The target is an archaeal protein containing the N-terminal domain of a PadR transcription regulator.

Target sequence: MVKNHLDLIILRLLKSKPRWGYEVNLEIRDRFKVYLSAGTLYPLLHSMEEKGYLQAVWEAEGGRGRKVYRITPRGEEFLTAGARAAEEFLRRIQYEAEIGPFQQKHV

Its binding site combines aromatic side chains (W20, Y22, Y42, W58), a helical surface running through A38, G39, P43 and H46, and positive charges at R29, R64, R66 and K67.

The starting design, a 93-residue minibinder: MTRKEKIALAIDKKEDLLNIIDDFAEGKVGAEELVKLIEDYGNFFISLLPGESLKILEDLKEELSKIKNIDPEAYKKVEKAFDKMIAKAKKAQ

The two are predicted to dock like this:
Amino acid sequence: MVKNHLDLIILRLLKSKPRWGYEVNLEIRDRFKVYLSAGTLYPLLHSMEEKGYLQAVWEAEGGRGRKVYRITPRGEEFLTAGARAAEEFLRRIQYEAEIGPFQQKHV
Amino acid sequence: MTRKEKIALAIDKKEDLLNIIDDFAEGKVGAEELVKLIEDYGNFFISLLPGESLKILEDLKEELSKIKNIDPEAYKKVEKAFDKMIAKAKKAQ
């Protein structure tokens, strides 16, 4: 489940505030108890930046700079559409469970 | 990924680990967490750019050696993790 929605999860985290890559992984681990290897997380962040969902800026406050990611307007549109689709899917599953054992027509 | 894209990604992630080493020096990150990150990032560098991974890991270990006023046991654990990954990188050359 979490791995199938990593891009939406990352976008939701970055919508709340900009974060650097290590911080994103910490938030995912804290909220979902899932550790993402560097080989999973950083290629995904790179891909999302190339798709225009994220932009990165270098922030240098009192020391070495950090590459900080933020959501873009294109990323917000993708997040909104993805969240809407997930809500509709769950609503349809709940209707099927409440109606009983007749054949499911749509999933 | 192209080789140029791999190099850019490796540079970005080297900088992330450098920032984590700074946090370790400040007591914000514990030795056990940093050991895990060195192994995770080390494997990432070796897989992504086997020919460059040794230099990347050696540069990172050099930054560790600059830390002052650190618990010797914590330092030793982190240093050992770097030495493990450097040995692995040499085999991948």

All structures and outcomes here are computed, and none has been measured. Each variant is made from and compared with the current lead, initially the starting design. From here on, residues belong to the binder unless marked as the target's.

We begin with L9I+E15N+D23L, all in helix 1. L9 rests on target Y42 and P43, E15 on target W58, and D23 only grazes target W20 and R66. Predicted affinity rises sharply, and this variant becomes the current lead. I9 meets target H46, N15 adds a hydrogen bond to the target G65 backbone, and L23 covers target W20 and Y22. Leucine plausibly suits those rings better than a carboxylate does, but the three substitutions share the credit.

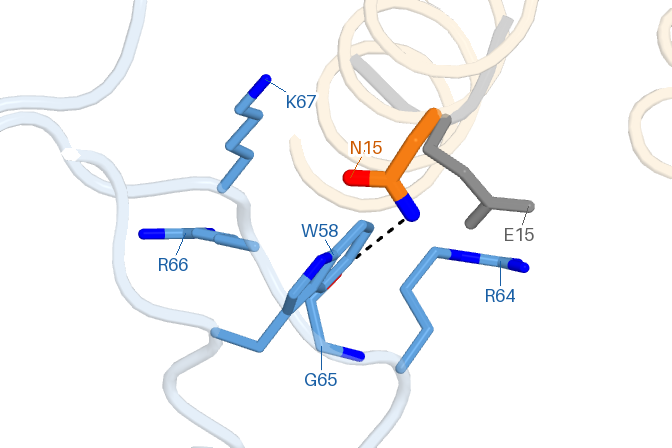
E15N near target W58, G65 and R66, with the old side chain gray, the new one orange and target residues blue. In every panel, a dashed line is a polar contact in that particular model; the text follows the consensus of the predictions, so the two can differ.

In N19E+I20M+L23Y, the original N19 lies against target W20, R64 and R66 and hydrogen-bonds to target G65 and R66, while I20 and L23 cover target W20 and Y22. The variant comes out far behind in the prediction. E19 forms a salt bridge with target R66, M20 keeps both rings, and Y23 trades target Y22 for a hydrogen bond to target R66. Glutamate lacks an amide donor, which may explain the lost backbone bond.

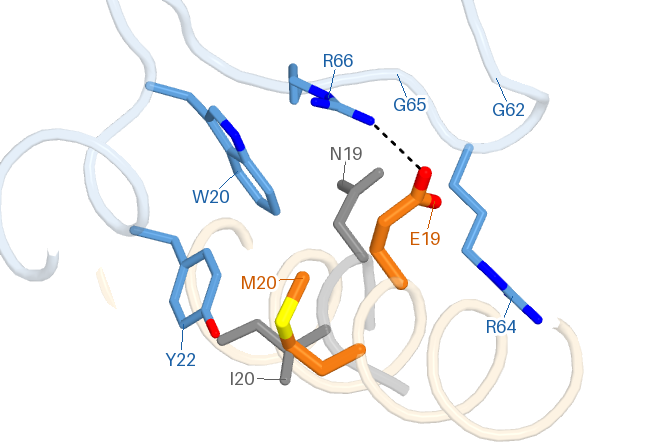
N19E and I20M beside target W20, Y22, G65 and R66.

I9V+N15Q+I20T alters the residues touching target H46, target W58 and G65, and target W20 and Y22, respectively. It is predicted to diminish binding greatly. Those contacts all survive, and V9 and Q15 gain others, so the contacts offer no clear explanation. Polar threonine may be a poor partner for aromatic rings.

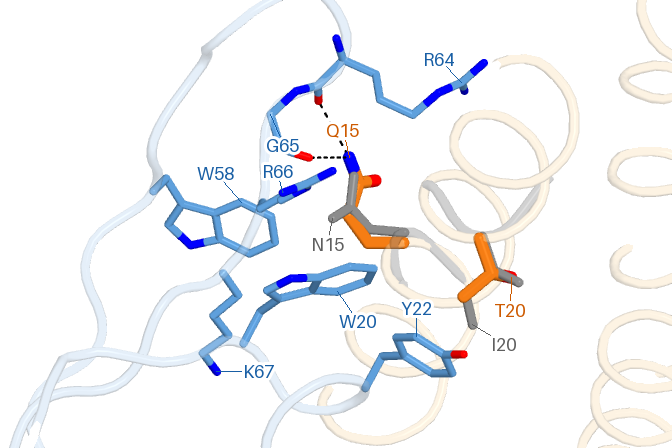
N15Q and I20T with target W20, Y22, W58 and G65.

D12T removes a helix 1 salt bridge to target K67. The substitution is predicted to be neutral and is not kept. T12 leans on target Y42 and K67, so the charge pair seems dispensable or replaceable by packing.

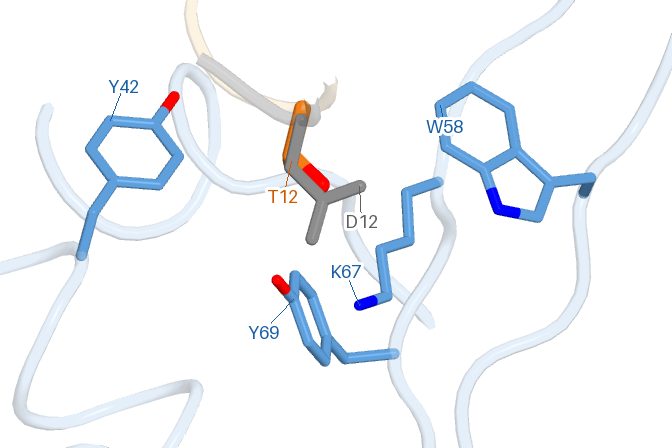
D12T among target Y42, W58, K67 and Y69.

I20M+D22G+E63D changes the isoleucine on target W20 and Y22, along with acids in helices 1 and 3 that pair with target R64. Predicted affinity falls steeply. The binder cannot be placed reliably, leaving no contacts to interpret. Glycine removes a charge and may loosen the helix, while aspartate has less reach than glutamate.

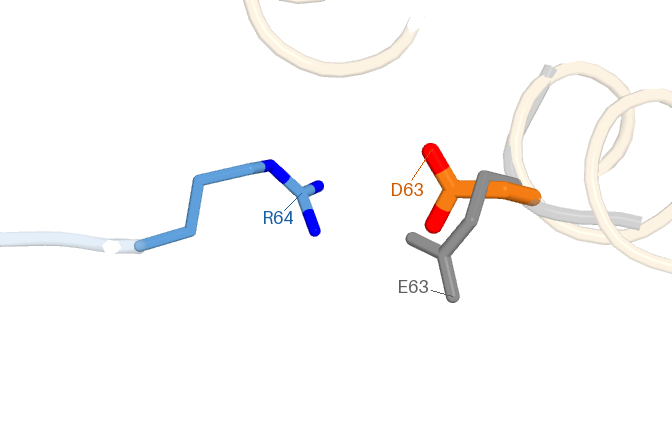
E63D near target R64, with the variant superimposed on the current lead.

Consider N19Q+E33Y+L37F. N19 bonds to target G65 and R66; in helix 2, E33 bonds to target Y22 and R29, and L37 touches target Y22 and Y35. This variant is far inferior by the score, and its position on the target is uncertain. Three larger side chains may overcrowd the interface.

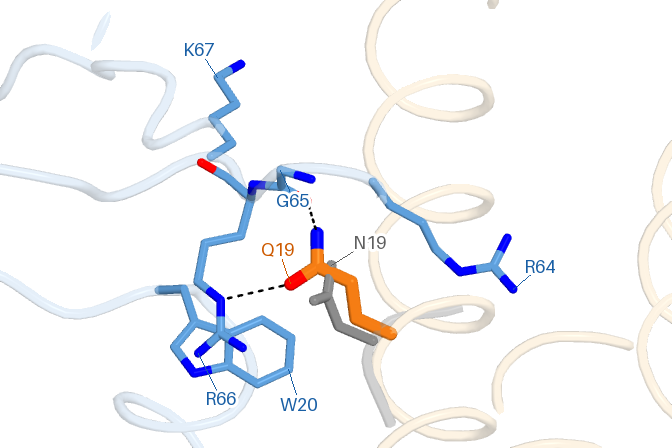
N19Q alongside target W20, R64, G65 and R66.

L18V+E33M+D40N replaces L18, which lies on target R64, the E33 link to target Y22 and R29, and D40, which touches target S37 and bonds to the target A38 backbone. The set is predicted to be strongly deleterious. The binder docks differently, with V18 disengaged, M33 on target I93 and Q94, and N40 bonded to the backbone of target E96 and A97. The two acids may help hold the original orientation.

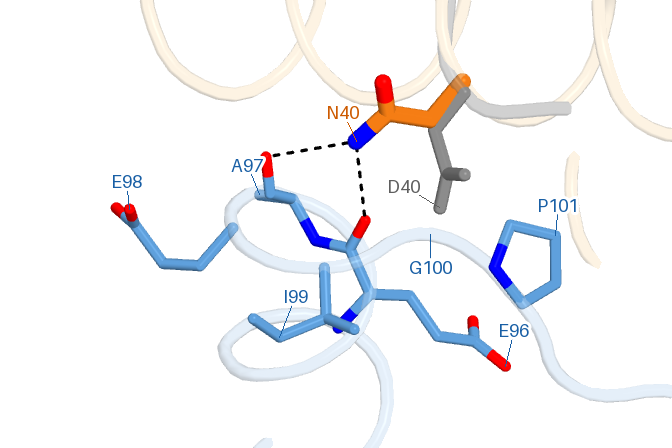
D40N near target E96, A97 and G100, with the current lead superimposed on the variant.

F44Y adds a hydroxyl to a helix 2 ring lying over target A38, G39, Y42 and P43. Predicted affinity holds steady, and the lead stays. Y44 keeps these neighbors except target Y42, and E5 leaves target H46. The hydroxyl apparently adds nothing useful.

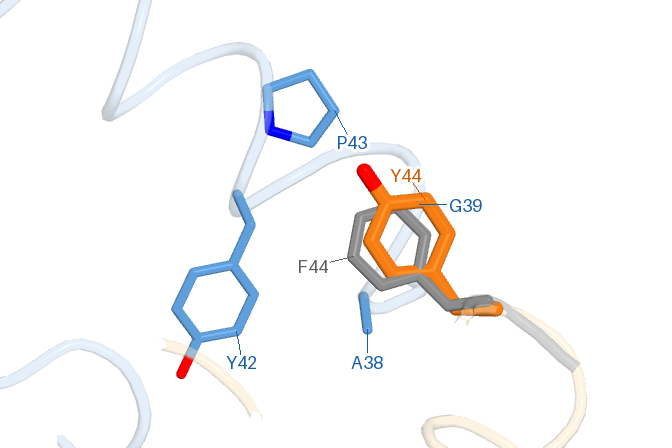
F44Y over target A38, G39, Y42 and P43.

In A8K+L23N+L37I, A8 starts with no stable partner, L23 on target W20 and Y22, and L37 on target Y22 and Y35. The variant comes out behind in the prediction. K8 approaches the positive target K67, N23 merely brushes target W20, and I37 loses target Y35. Charge repulsion and thinner hydrophobic cover could both contribute.

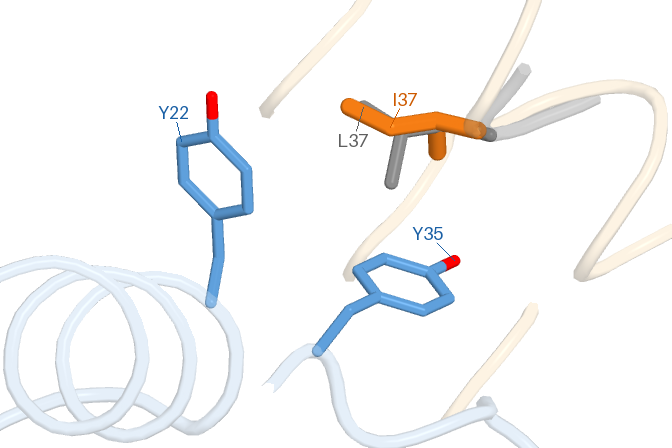
L37I next to target Y22 and Y35.

D22A+V29A+E33G trims the acids paired with target R64 and R29, plus a loop valine that skims target Y22. Predicted affinity falls a long way. No dependable binding arrangement emerges, possibly because salt bridges from both helices are removed together.

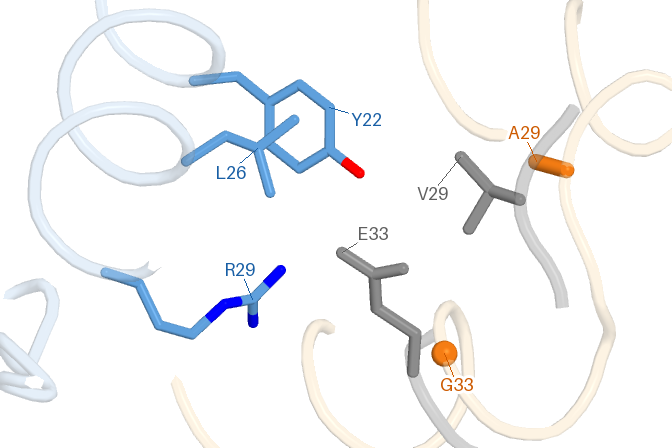
E33G and V29A near target Y22, L26 and R29.

I9H+N19F+I20V changes the contact with target H46, the amide bonded to target G65 and R66, and the packing against target W20 and Y22. It is markedly inferior by the score. H9 scarcely reaches target Y42, while V20 retains both rings. F19 touches target W20, E61 and R66, but that packing probably cannot replace asparagine's hydrogen bonds.

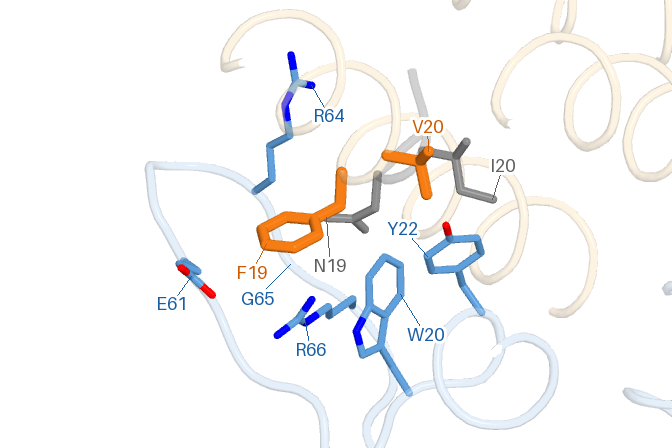
N19F and I20V with target W20, Y22, E61 and R66.

F44S puts a small polar residue where the ring covers target A38, G39, Y42 and P43. It is predicted to boost binding greatly and is carried forward in the current lead. S44 touches only target A38, and N19 leaves target R64, but I9 gains target Y42 and P43, and D16 bonds to the target G21 backbone. Removing bulk, which tyrosine preserves, may let helix 1 settle more snugly.

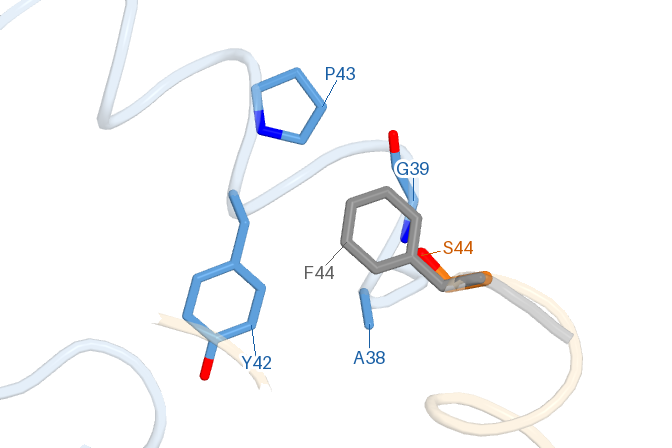
F44S facing target A38, G39, Y42 and P43.

I20L+D22L+S44D acts on I20 at target W20 and Y22, D22 at target R64, and S44 at target A38. The combination is predicted to be highly deleterious. L20 and D44 keep those partners, but L22 has none, and the bonds from D16 to target G21 and N19 to target R66 disappear. The missing salt bridge is a plausible cause, though it is not isolated.

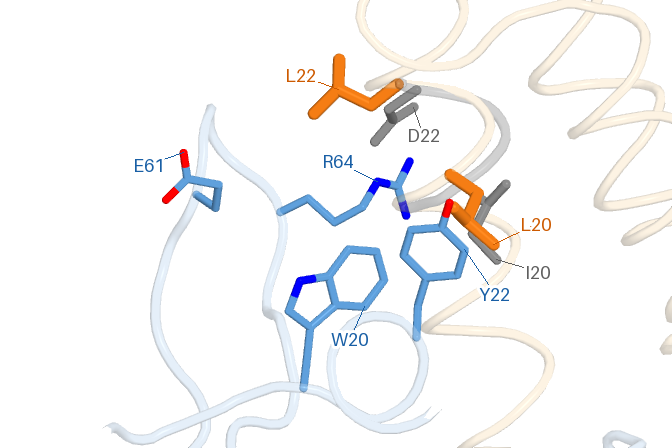
I20L and D22L beside target W20, Y22 and R64.

D12Q exchanges the acid paired with target K67 for an amide. It comes out level in the prediction, so D12 remains. Q12 touches target Y42 and K67 and hydrogen-bonds to target Y69, perhaps offsetting contacts lost by I9 and D16.

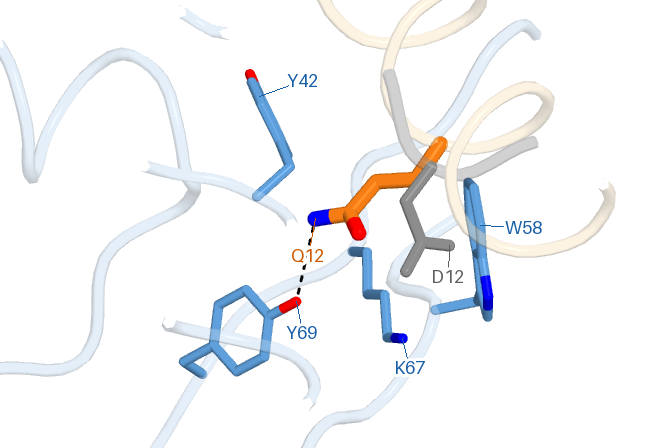
D12Q among target Y42, W58, K67 and Y69.

Next is A8T+K13R+D16Y. A8 brushes target H46, K13 lies along target A38 and Y42, and D16 touches target W20 while bonding to target G21 and Y42. The variant is predicted to diminish binding substantially. T8 has no stable partner, R13 keeps only target Y42, and Y16 spreads over target W20, G21, Y22 and Y42 without hydrogen bonds. I9 loses its packing, suggesting that the bulky ring props helix 1 away.

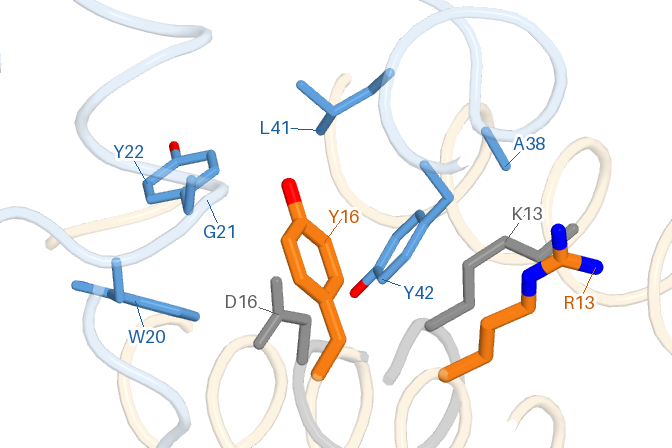
D16Y and K13R near target W20, G21, Y22, A38 and Y42.

E5K+I9V+D12T affects the start of helix 1, where E5 grazes target H46, I9 sits on target Y42, P43 and H46, and D12 pairs with target K67. Predicted affinity falls sharply. None of the new residues holds a stable contact. Since D12T alone is neutral in an earlier lead, the charge reversal, the shorter valine or the combination is the likelier cause.

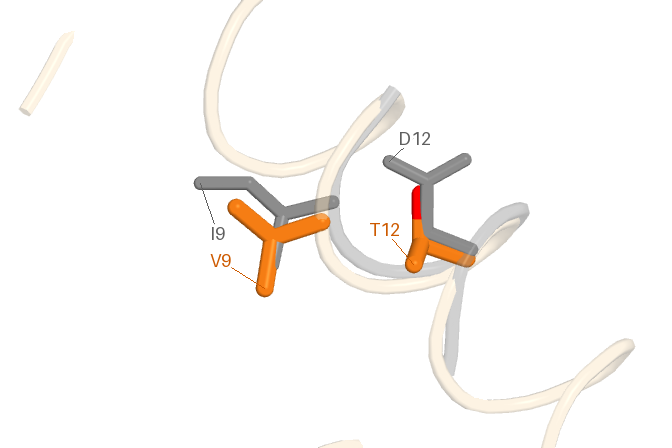
I9V and D12T, with the current lead superimposed on the variant.

D12L makes the salt-bridge partner of target K67 hydrophobic. The score is essentially unchanged, as is the lead. L12 nestles against target Y42, W58 and K67, while I9 and D16 give up some contacts, so gains and losses seem to cancel.

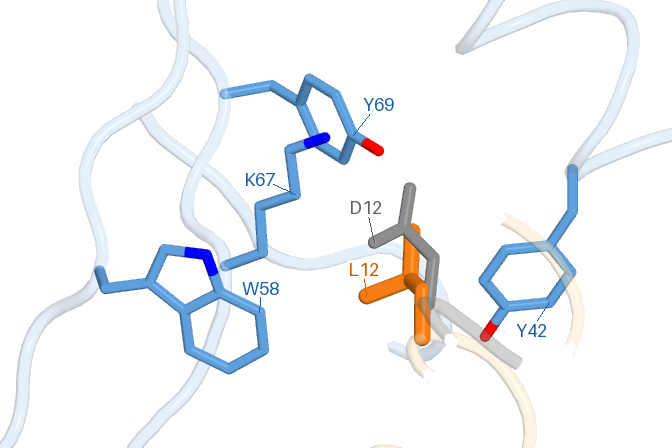
D12L among target Y42, W58, K67 and Y69.

E5D+K13A+N15G shortens E5 near target H46, K13 on target A38 and Y42, and N15, which touches target W58 and bonds to target G65. It is predicted to be neutral and is not adopted. D5 hydrogen-bonds to target H46 but nears the negative target E50, A13 retains target Y42, and G15 disengages. New contacts, including a D16 bond to the target Y22 backbone, may compensate.

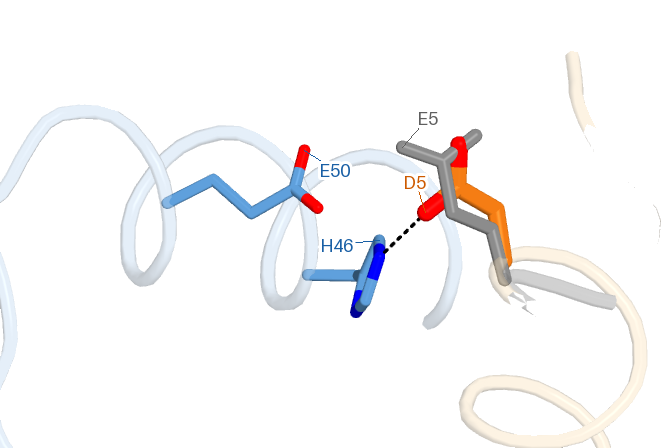
E5D beside target H46 and E50.

The best design overall is L9I+E15N+D23L+F44S, far superior to the start by the score and with a confidently predicted interface.

Its sequence: MTRKEKIAIAIDKKNDLLNIIDLFAEGKVGAEELVKLIEDYGNSFISLLPGESLKILEDLKEELSKIKNIDPEAYKKVEKAFDKMIAKAKKAQ

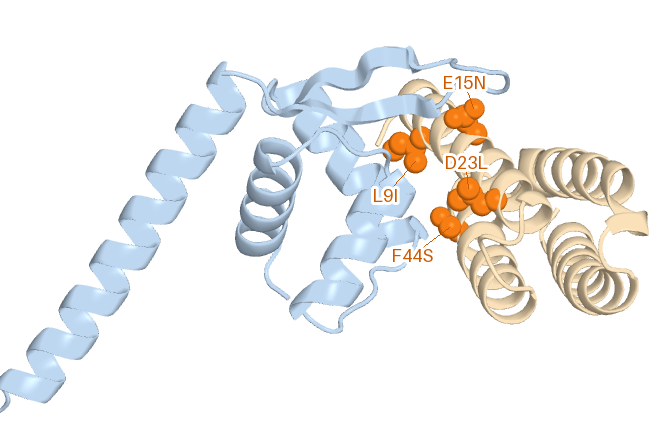
The final complex, with the target pale blue, the binder pale orange and side chains that differ from the start as orange spheres.

For this target, the predictions favor aliphatic side chains against the aromatic surface: I9 at target Y42, P43 and H46, and I20, L23 and L37 around target W20 and Y22. They favor short hydrogen-bonding residues at D16, N19 and D40, which reach the target backbone, and acids at D22, E63 and E33 opposite target R64 and R29. Most of this evidence comes from combined substitutions, so individual contributions remain inferred. Y41 bonds to target Y42 but is never varied.

The clearest single preference is for serine over an aromatic ring at position 44. Position 12 accepts varied chemistry, and positions 5, 13 and 15 tolerate being shortened together. The predictions disfavor combinations that enlarge residue 16 or 19, put small polar groups at 20 or 23, add positive charge near target K67, or remove the acids facing the target's arginines.